Swapping side chains on a nanobody against FliW

The target was FliW, a flagellar biosynthesis protein from an unclassified Helicobacter, and the sequence used may represent just one domain of it. The binder was a nanobody, a single antibody domain of 115 residues.

The target sequence: MIFEIVSPILGFEDIKVLELKKIDDFFVNITTNNGLSWTLVNPFVLRKYSFDIPLYAQILLDMQKDSSIEVYCMVVLQNPLEDSKVNFLAPLIFNMYNKKAIQVVFSSLDYPEFAKFQPLKEFVK

The starting nanobody: QVQLVESGGGLVQAGGSLRLSCAASGFTFDDNVMYWYRQAPGKEREWVAAIDSDPSYAEYADSVKGRFTISRDNAKNTVYLQMNSLKPEDTAVYYCYVHDGDDYWGQGTQVTVSA

Predicted complex (target, then binder):
């Protein structure tokens, strides 16, 4: 399933297209138009996770009242896996209806319970 | 064994058209996004187009948008690139690509657009 990137992703500003492949209930894989691939995690199965989508991102995603949205966070994989680090401050938001995607970066001042590098082991047994 | 075989390249004058084909085998074609890339002499390989497993969803590089059309026939395990209004800067080797656990590339087909 492919998505148009509607705003530059932090650190990967030349990406226009993502291919999303679901692995399981926790992990998804993305592949970019420049050939990079990385793993994301479903934050809602890890922790209580909510945020307000900024107005600019709602506009760029062309969000409708009843849009189907999926949210995933970037993971820096480690060995062992439970030491992997999740960035809860920079979710990727996917509009499943129109196939648009954006990354939003939040301030830890606005969301002090979120951090850039939180170990998976804090959220899984 | 994953195999991607491109065909349909050739020499064409500027403003002309070509249709490329990529025959695919050795993986579940219907579940995968299919891609076209190209590489001009002395340049890095660049993305051209992608088509979702649902053929109604396709994306294009800005340089080809409105001129090229990607399509697929899931019954034939084949992806196509219709190239219209060709320009000399479209001259390149065109590659079919899929990511399915690993990266798989075709051998490529040469497209040459003369002024």
């Amino acid at each position: 399933m492919i998505f148009e990137i509607v705003s530059p992703i932090l650190g990967f500003e030349d990406i226009k297209v993502l291919e999303l492949k679901k692995i399981d209930d926790f992990f998804v894989n993305i592949t970019t138009n420049n050939g990079l691939s990385w793993t994301l995690v479903n934050p809602f199965v890890l922790r209580k996770y909510s945020f307000d989508i900024p107005l600019y991102a709602q506009i760029l995603l062309d969000m409708q009242k009843d849009s189907s949205i999926e949210v995933y966070c970037m993971v820096v994989l480690q060995n062992p896996l439970e030491d992997s680090k999740v960035n809860f401050l920079a979710p990727l938001i996917f509009n499943m209806y129109n196939k648009k995607a954006i990354q939003v970066v939040f301030s830890s001042l606005d969301y002090p319970e979120f951090a850039k590098f939180q170990p998976l082991k804090e959220f899984v047994k | 064994q994953v195999q991607l075989v491109e065909s349909g390249g050739g020499l064409v004058q500027a403003g002309g058209s070509l249709r490329l084909s990529c025959a695919a085998s050795g993986f579940t074609f219907d579940d995968n996004v299919m891609y076209w890339y190209r590489q001009a002499p002395g340049k890095e390989r660049e993305w051209v187009a992608a088509i979702d497993s649902d053929p109604s969803y396709a994306e294009y590089a800005d340089s080809v948008k409105g001129r090229f059309t990607i399509s697929r026939d899931n019954a034939k395990n084949t992806v196509y690139l219709q190239m219209n209004s060709l320009k000399p800067e479209d001259t390149a080797v065109y590659y079919c690509y899929v990511h399915d656990g690993d990266d798989y590339w075709g051998q490529g087909t040469q497209v040459t657009v003369s002024a």

The site of interest on FliW lay mostly on strands, which contributed Met1, Ile2, Glu4, Val17, Glu19, Lys21, Thr31, Thr32 and Lys99. Loops supplied Lys16, Asn33, Tyr97 and Asn98. It was a mixed surface, with greasy side chains among charges of both signs.

All the structures and binding effects described here came from computation, and none was measured. Positions are counted straight along each chain, without an antibody numbering scheme. Every swap was made in the nanobody, and each candidate was built on the best design so far, the current lead. At first that was the starting nanobody, which could not be placed on FliW with confidence.

The likely effect of p.Val33Thr + p.Asp100Gly was weaker predicted binding. The first swap put a hydroxyl on a small, branched side chain in CDR1, the first of the three binding loops, and the second removed an acid from CDR3. Neither this candidate nor its parent had a reliable position on the target, so contacts could not explain the result.

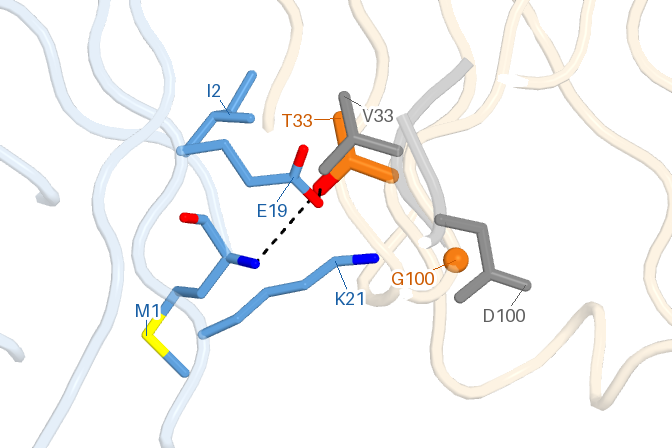
The p.Val33Thr + p.Asp100Gly swaps near target Met1, Ile2, Glu19 and Lys21, with old side chains in gray, new ones in orange and target residues in blue. Dashes in these pictures mark polar contacts in a single prediction; only those that persist from model to model count as bonds in the text.

Relative to the current lead, p.Tyr35Arg + p.Asp52Gly probably bound worse, according to the model. An aromatic ring in CDR1 became a long, positive side chain, while CDR2 lost a negative one. The docking stayed uncertain, and the effects of the two swaps could not be separated.

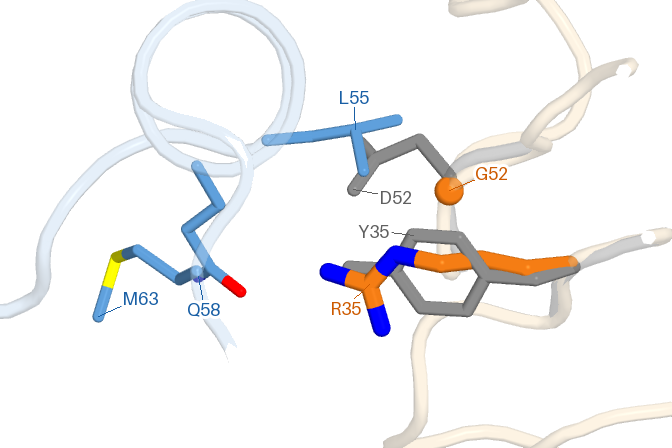
The p.Tyr35Arg + p.Asp52Gly swaps with target Leu55, Gln58 and Met63, the old binder laid onto the new pose.

When p.Ala58Thr was introduced, the prediction showed looser binding. Threonine added bulk and a polar group to CDR2, but with no trustworthy complex before or after, the cause was unclear.

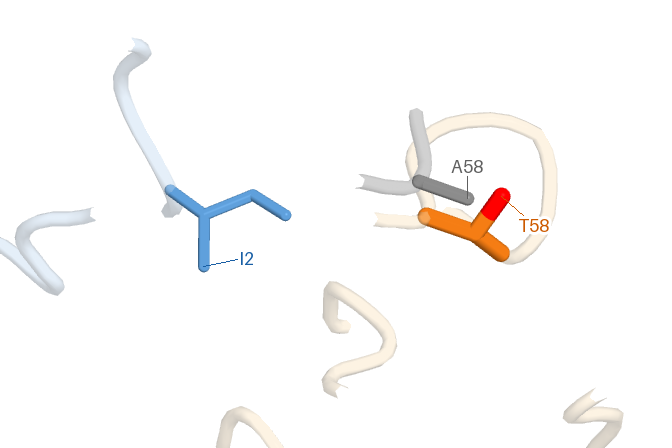
The p.Ala58Thr swap, drawn with target Ile2.

The pair p.Tyr35Met + p.Tyr97His appeared to impair modelled binding. The nanobody gave up a tyrosine in CDR1 for a flexible, greasy chain and another in CDR3 for a smaller, polar ring. Again there were no dependable contacts to compare.

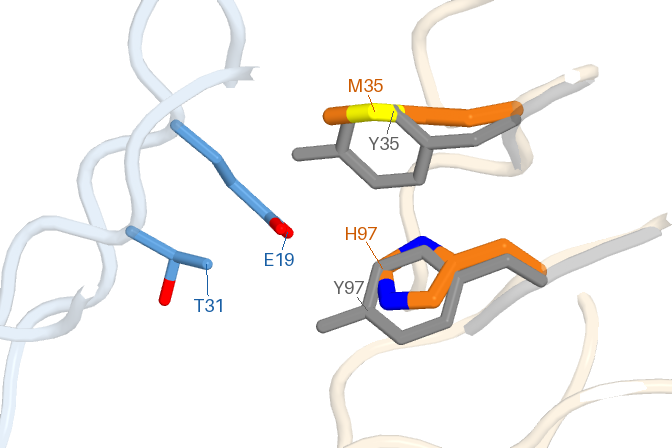
The p.Tyr35Met + p.Tyr97His swaps with target Glu19 and Thr31.

With p.Tyr57Glu, the binder was predicted to hold the target less avidly. This traded a broad aromatic face in CDR2 for a negative charge. The ring may have been useful, although the unsettled docking could not show how.

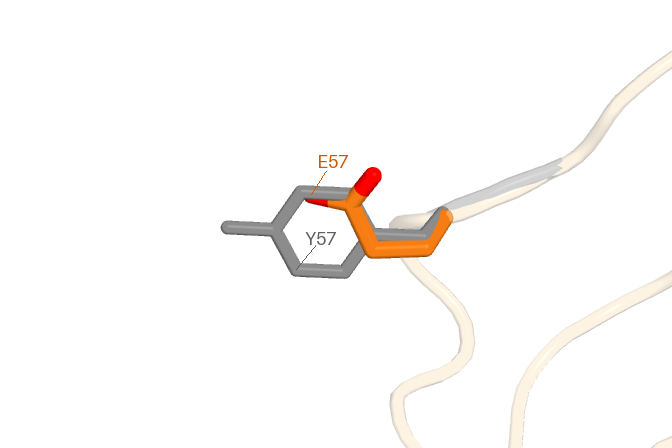
The p.Tyr57Glu swap, the old binder laid onto the new pose, with no target residue close enough to be drawn.

Against the target, the p.Tyr35Phe + p.Tyr97Val form performed worse than the current lead in the calculations. Both swaps removed a hydroxyl, and the second removed a ring as well. No convincing complex emerged to explain the decline, and the starting sequence remained the lead.

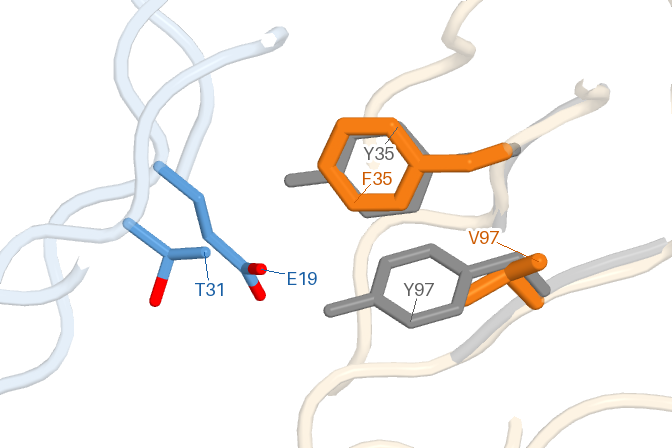
The p.Tyr35Phe + p.Tyr97Val swaps alongside target Glu19 and Thr31.

The computed effect of p.Ser53Glu was that binding got stronger. With serine at this CDR2 position, the nanobody had lacked a credible placement. With glutamate it gained one, and Glu53 made a hydrogen bond to the backbone of target Met1. Glutamate reaches farther than serine and is a good hydrogen bond acceptor, so it plausibly helped anchor the loop at the start of the target chain. This candidate became the current lead, and Glu53 was carried forward.

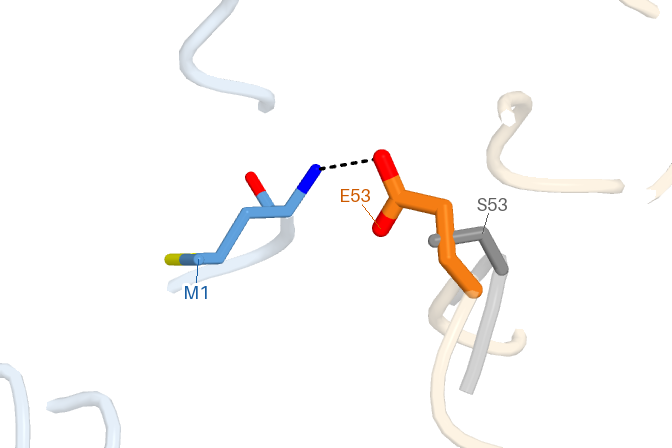
The p.Ser53Glu swap with target Met1.

Relative to that lead, p.Glu59Asp was predicted to bind far worse. The nanobody's Glu59, in CDR2, had rested against target Ile2 and Val17, despite lying close to the like charge of target Glu4. With aspartate, the complex could no longer be modelled reliably. The swap kept the charge and removed one methylene group, which suggested that glutamate's length mattered, perhaps because it let the carbon chain cover the greasy pair.

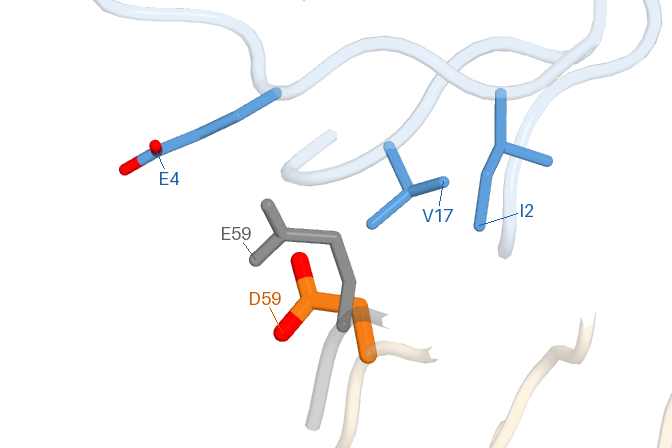
The p.Glu59Asp swap with target Ile2, Glu4 and Val17.

Introducing p.Val33Ile gave much looser predicted binding. In the lead, Val33 of CDR1 nestled against target Met1, Ile2 and Glu19, whereas the isoleucine version had no secure placement. An extra carbon can improve a hydrophobic contact when there is a gap to fill. Here the likelier reading was that no room was left.

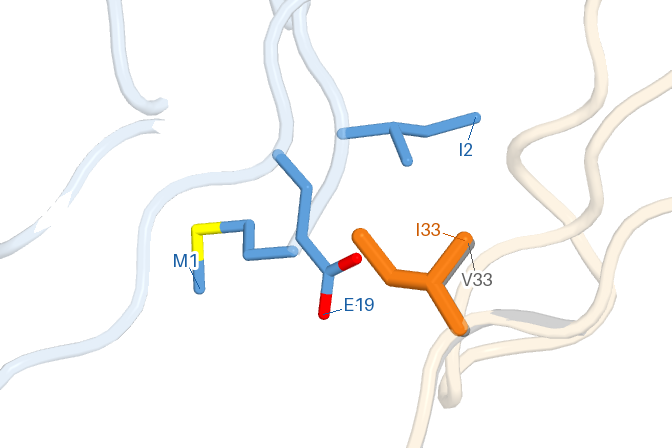
The p.Val33Ile variant laid onto the earlier design's pose, with target Met1, Ile2 and Glu19.

The pair p.Tyr35His + p.Glu59Lys appeared to impair modelled binding severely. The nanobody's Tyr35 had formed a hydrogen bond with target Glu19, and its Glu59 had lain on target Ile2 and Val17. Lysine might have been expected to turn the repulsion from target Glu4 into attraction, yet the docking became uncertain. The shorter histidine may have failed to reach Glu19, or lysine may have fitted poorly, and the candidate could not distinguish the two.

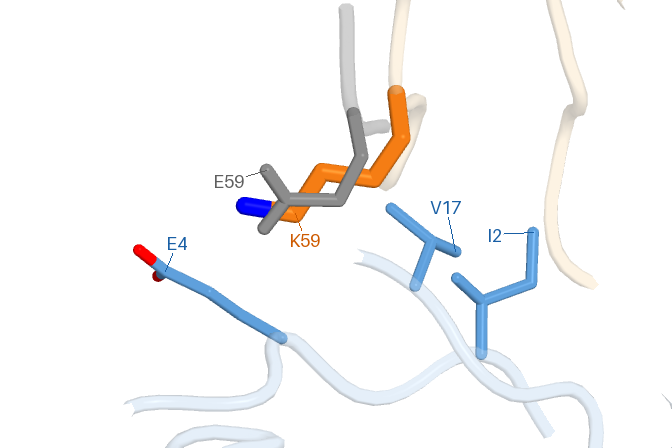
The p.Glu59Lys swap with target Ile2, Glu4 and Val17.

With p.Tyr57Phe, the binder was expected to grip the target more avidly. Tyr57 in CDR2 had leaned on target Lys99, and phenylalanine kept that contact while also meeting target Asn98. Dropping the hydroxyl may have let the ring settle more closely against this loop and strand. Together with the earlier decline for glutamate, this suggested that the position suited a nonpolar ring. Phe57 joined Glu53 in the new current lead.

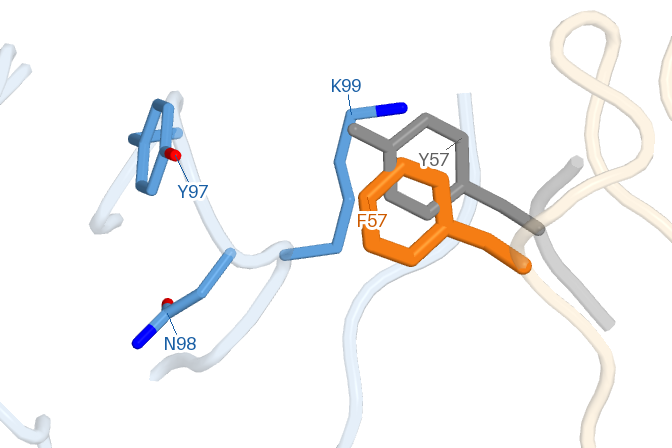
The p.Tyr57Phe swap with target Tyr97, Asn98 and Lys99.

Against the target, the p.Asp52Ala form performed far worse than the current lead in the prediction. Asp52 in CDR2 had touched target Met1 and Ile2, made a hydrogen bond to the Ile2 backbone and formed a salt bridge with target Lys99. Alanine could supply neither polar interaction, and the model lost its well-defined complex. Because this swap came alone, it was good evidence that the acid helped hold the interface together.

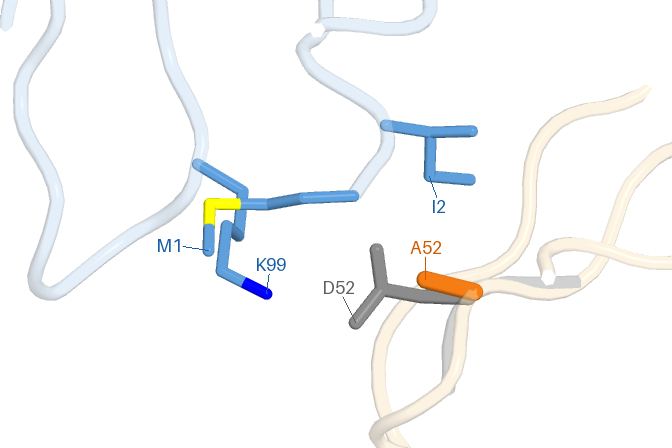
The p.Asp52Ala variant laid onto the earlier design's pose, with target Met1, Ile2 and Lys99.

The likely effect of p.Val33Arg was much weaker computed binding. Valine had sat against target Met1, Ile2 and Glu19, and arginine left the nanobody without a reliable placement. Pairing with Glu19 was chemically conceivable, but the large side chain probably could not fit. As with isoleucine, the result pointed to a cramped position.

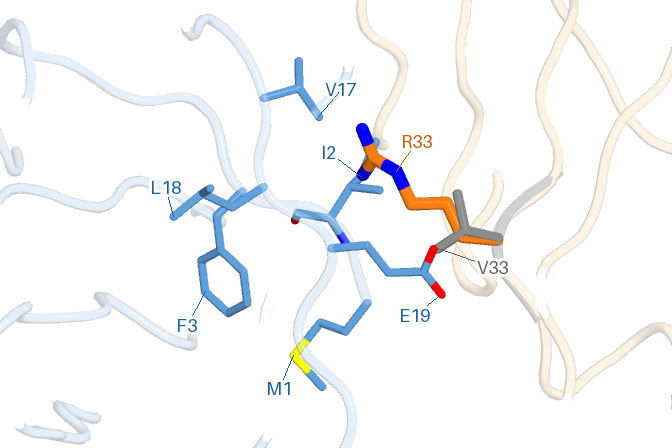
The p.Val33Arg variant laid onto the earlier design's pose, with target residues including Met1, Ile2, Val17 and Glu19.

Relative to the current lead, p.Ala50Arg + p.Asp100Leu probably bound far worse, going by the model. Ala50 in CDR2 had only grazed target Ile2, and Asp100 in CDR3 had just brushed target Lys21. After the swaps, no dependable docking remained. Arginine may have crowded the strands, or losing an acid near a lysine may have hurt. Either way, light contact had been no guarantee that these positions were free to change.

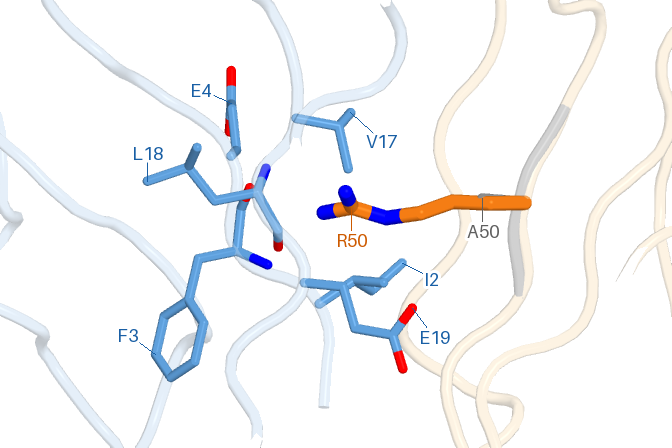
The p.Ala50Arg swap laid onto the earlier design's pose, with target residues including Ile2, Glu4, Val17 and Glu19.

When p.Val33Ala + p.His99Asn was introduced, the prediction showed tighter binding. Where Val33 had pressed on target Met1, Ile2 and Glu19, alanine made only glancing contact with the latter two. In CDR3, the nanobody's His99 had lain against target Lys21 and bonded to it through its own backbone. Asn99 preserved both interactions and added a hydrogen bond to target Thr31.

The gain could have come from that new bond, from relief of crowding at position 33, or from both, since neither swap was tried alone. Both were carried into the current lead.

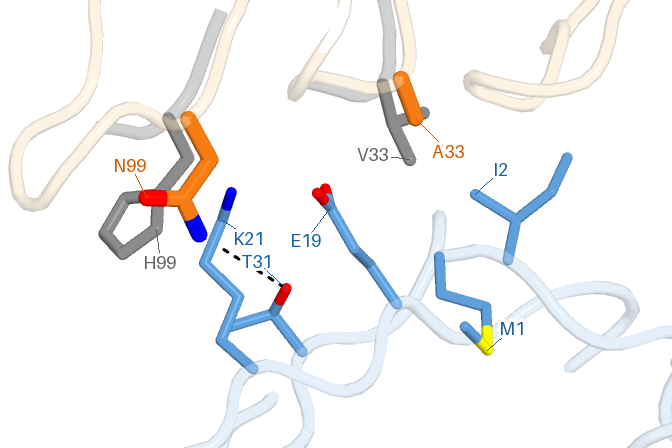
The p.Val33Ala + p.His99Asn swaps with target Met1, Ile2, Glu19, Lys21 and Thr31.

The pair p.Tyr35Phe + p.Asp52Tyr appeared to impair predicted binding greatly. The nanobody's Tyr35 had both rested on and hydrogen bonded to target Glu19, and phenylalanine lacked the hydroxyl for that bond. Tyrosine at position 52 put a bulky, neutral ring where aspartate had engaged the target's Ile2 backbone and Lys99. The complex became uncertain. The earlier alanine result suggested that losing Asp52 could have been enough, leaving the cost of the missing hydroxyl unknown.

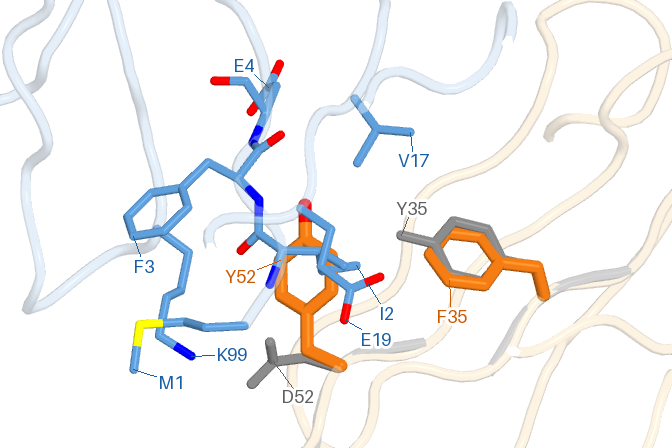
The p.Tyr35Phe + p.Asp52Tyr variant laid onto the earlier design's pose, with target residues including Met1, Ile2, Glu19 and Lys99.

The best design overall therefore carried p.Val33Ala + p.Ser53Glu + p.Tyr57Phe + p.His99Asn. It was predicted to bind far better than the start, although its modelled interface was only moderately confident.

The final nanobody: QVQLVESGGGLVQAGGSLRLSCAASGFTFDDNAMYWYRQAPGKEREWVAAIDEDPSFAEYADSVKGRFTISRDNAKNTVYLQMNSLKPEDTAVYYCYVNDGDDYWGQGTQVTVSA

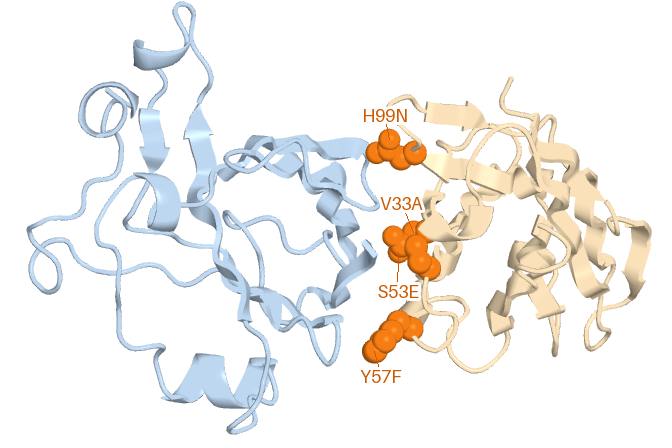
The whole final complex, with the target in pale blue, the binder in pale orange and side chains that differ from the start as orange spheres.

On this face of FliW, the predictions favored an interface built around CDR2. They called for a short acid at binder position 52 to meet the target's Ile2 backbone and Lys99, a longer acid at 53 to reach the Met1 backbone, and a nonpolar ring at 57 against target Asn98 and Lys99. At binder position 59 they preferred glutamate over aspartate, lying on target Val17 despite the nearby Glu4.

Evidence from paired swaps supported a small side chain at binder position 33, asparagine at 99 facing target Lys21 and Thr31, and tyrosine at 35 bonding to target Glu19. Several untested binder residues completed the modelled interface. Asn32 hydrogen bonded to target Lys21, while in the framework Tyr37 bonded to the backbone of target Asn33, Trp47 lay against target Lys16, Val17 and Asn33, and Asp62 formed a salt bridge with target Lys16.

The changes to avoid were added bulk at binder position 33, removal of the acid at 52, shortening at 59 and a negative charge at 57, with a more tentative warning against a large residue at 50. Overall, the predictions favored polar groups of the right reach and compact side chains where the nanobody met the target's strands.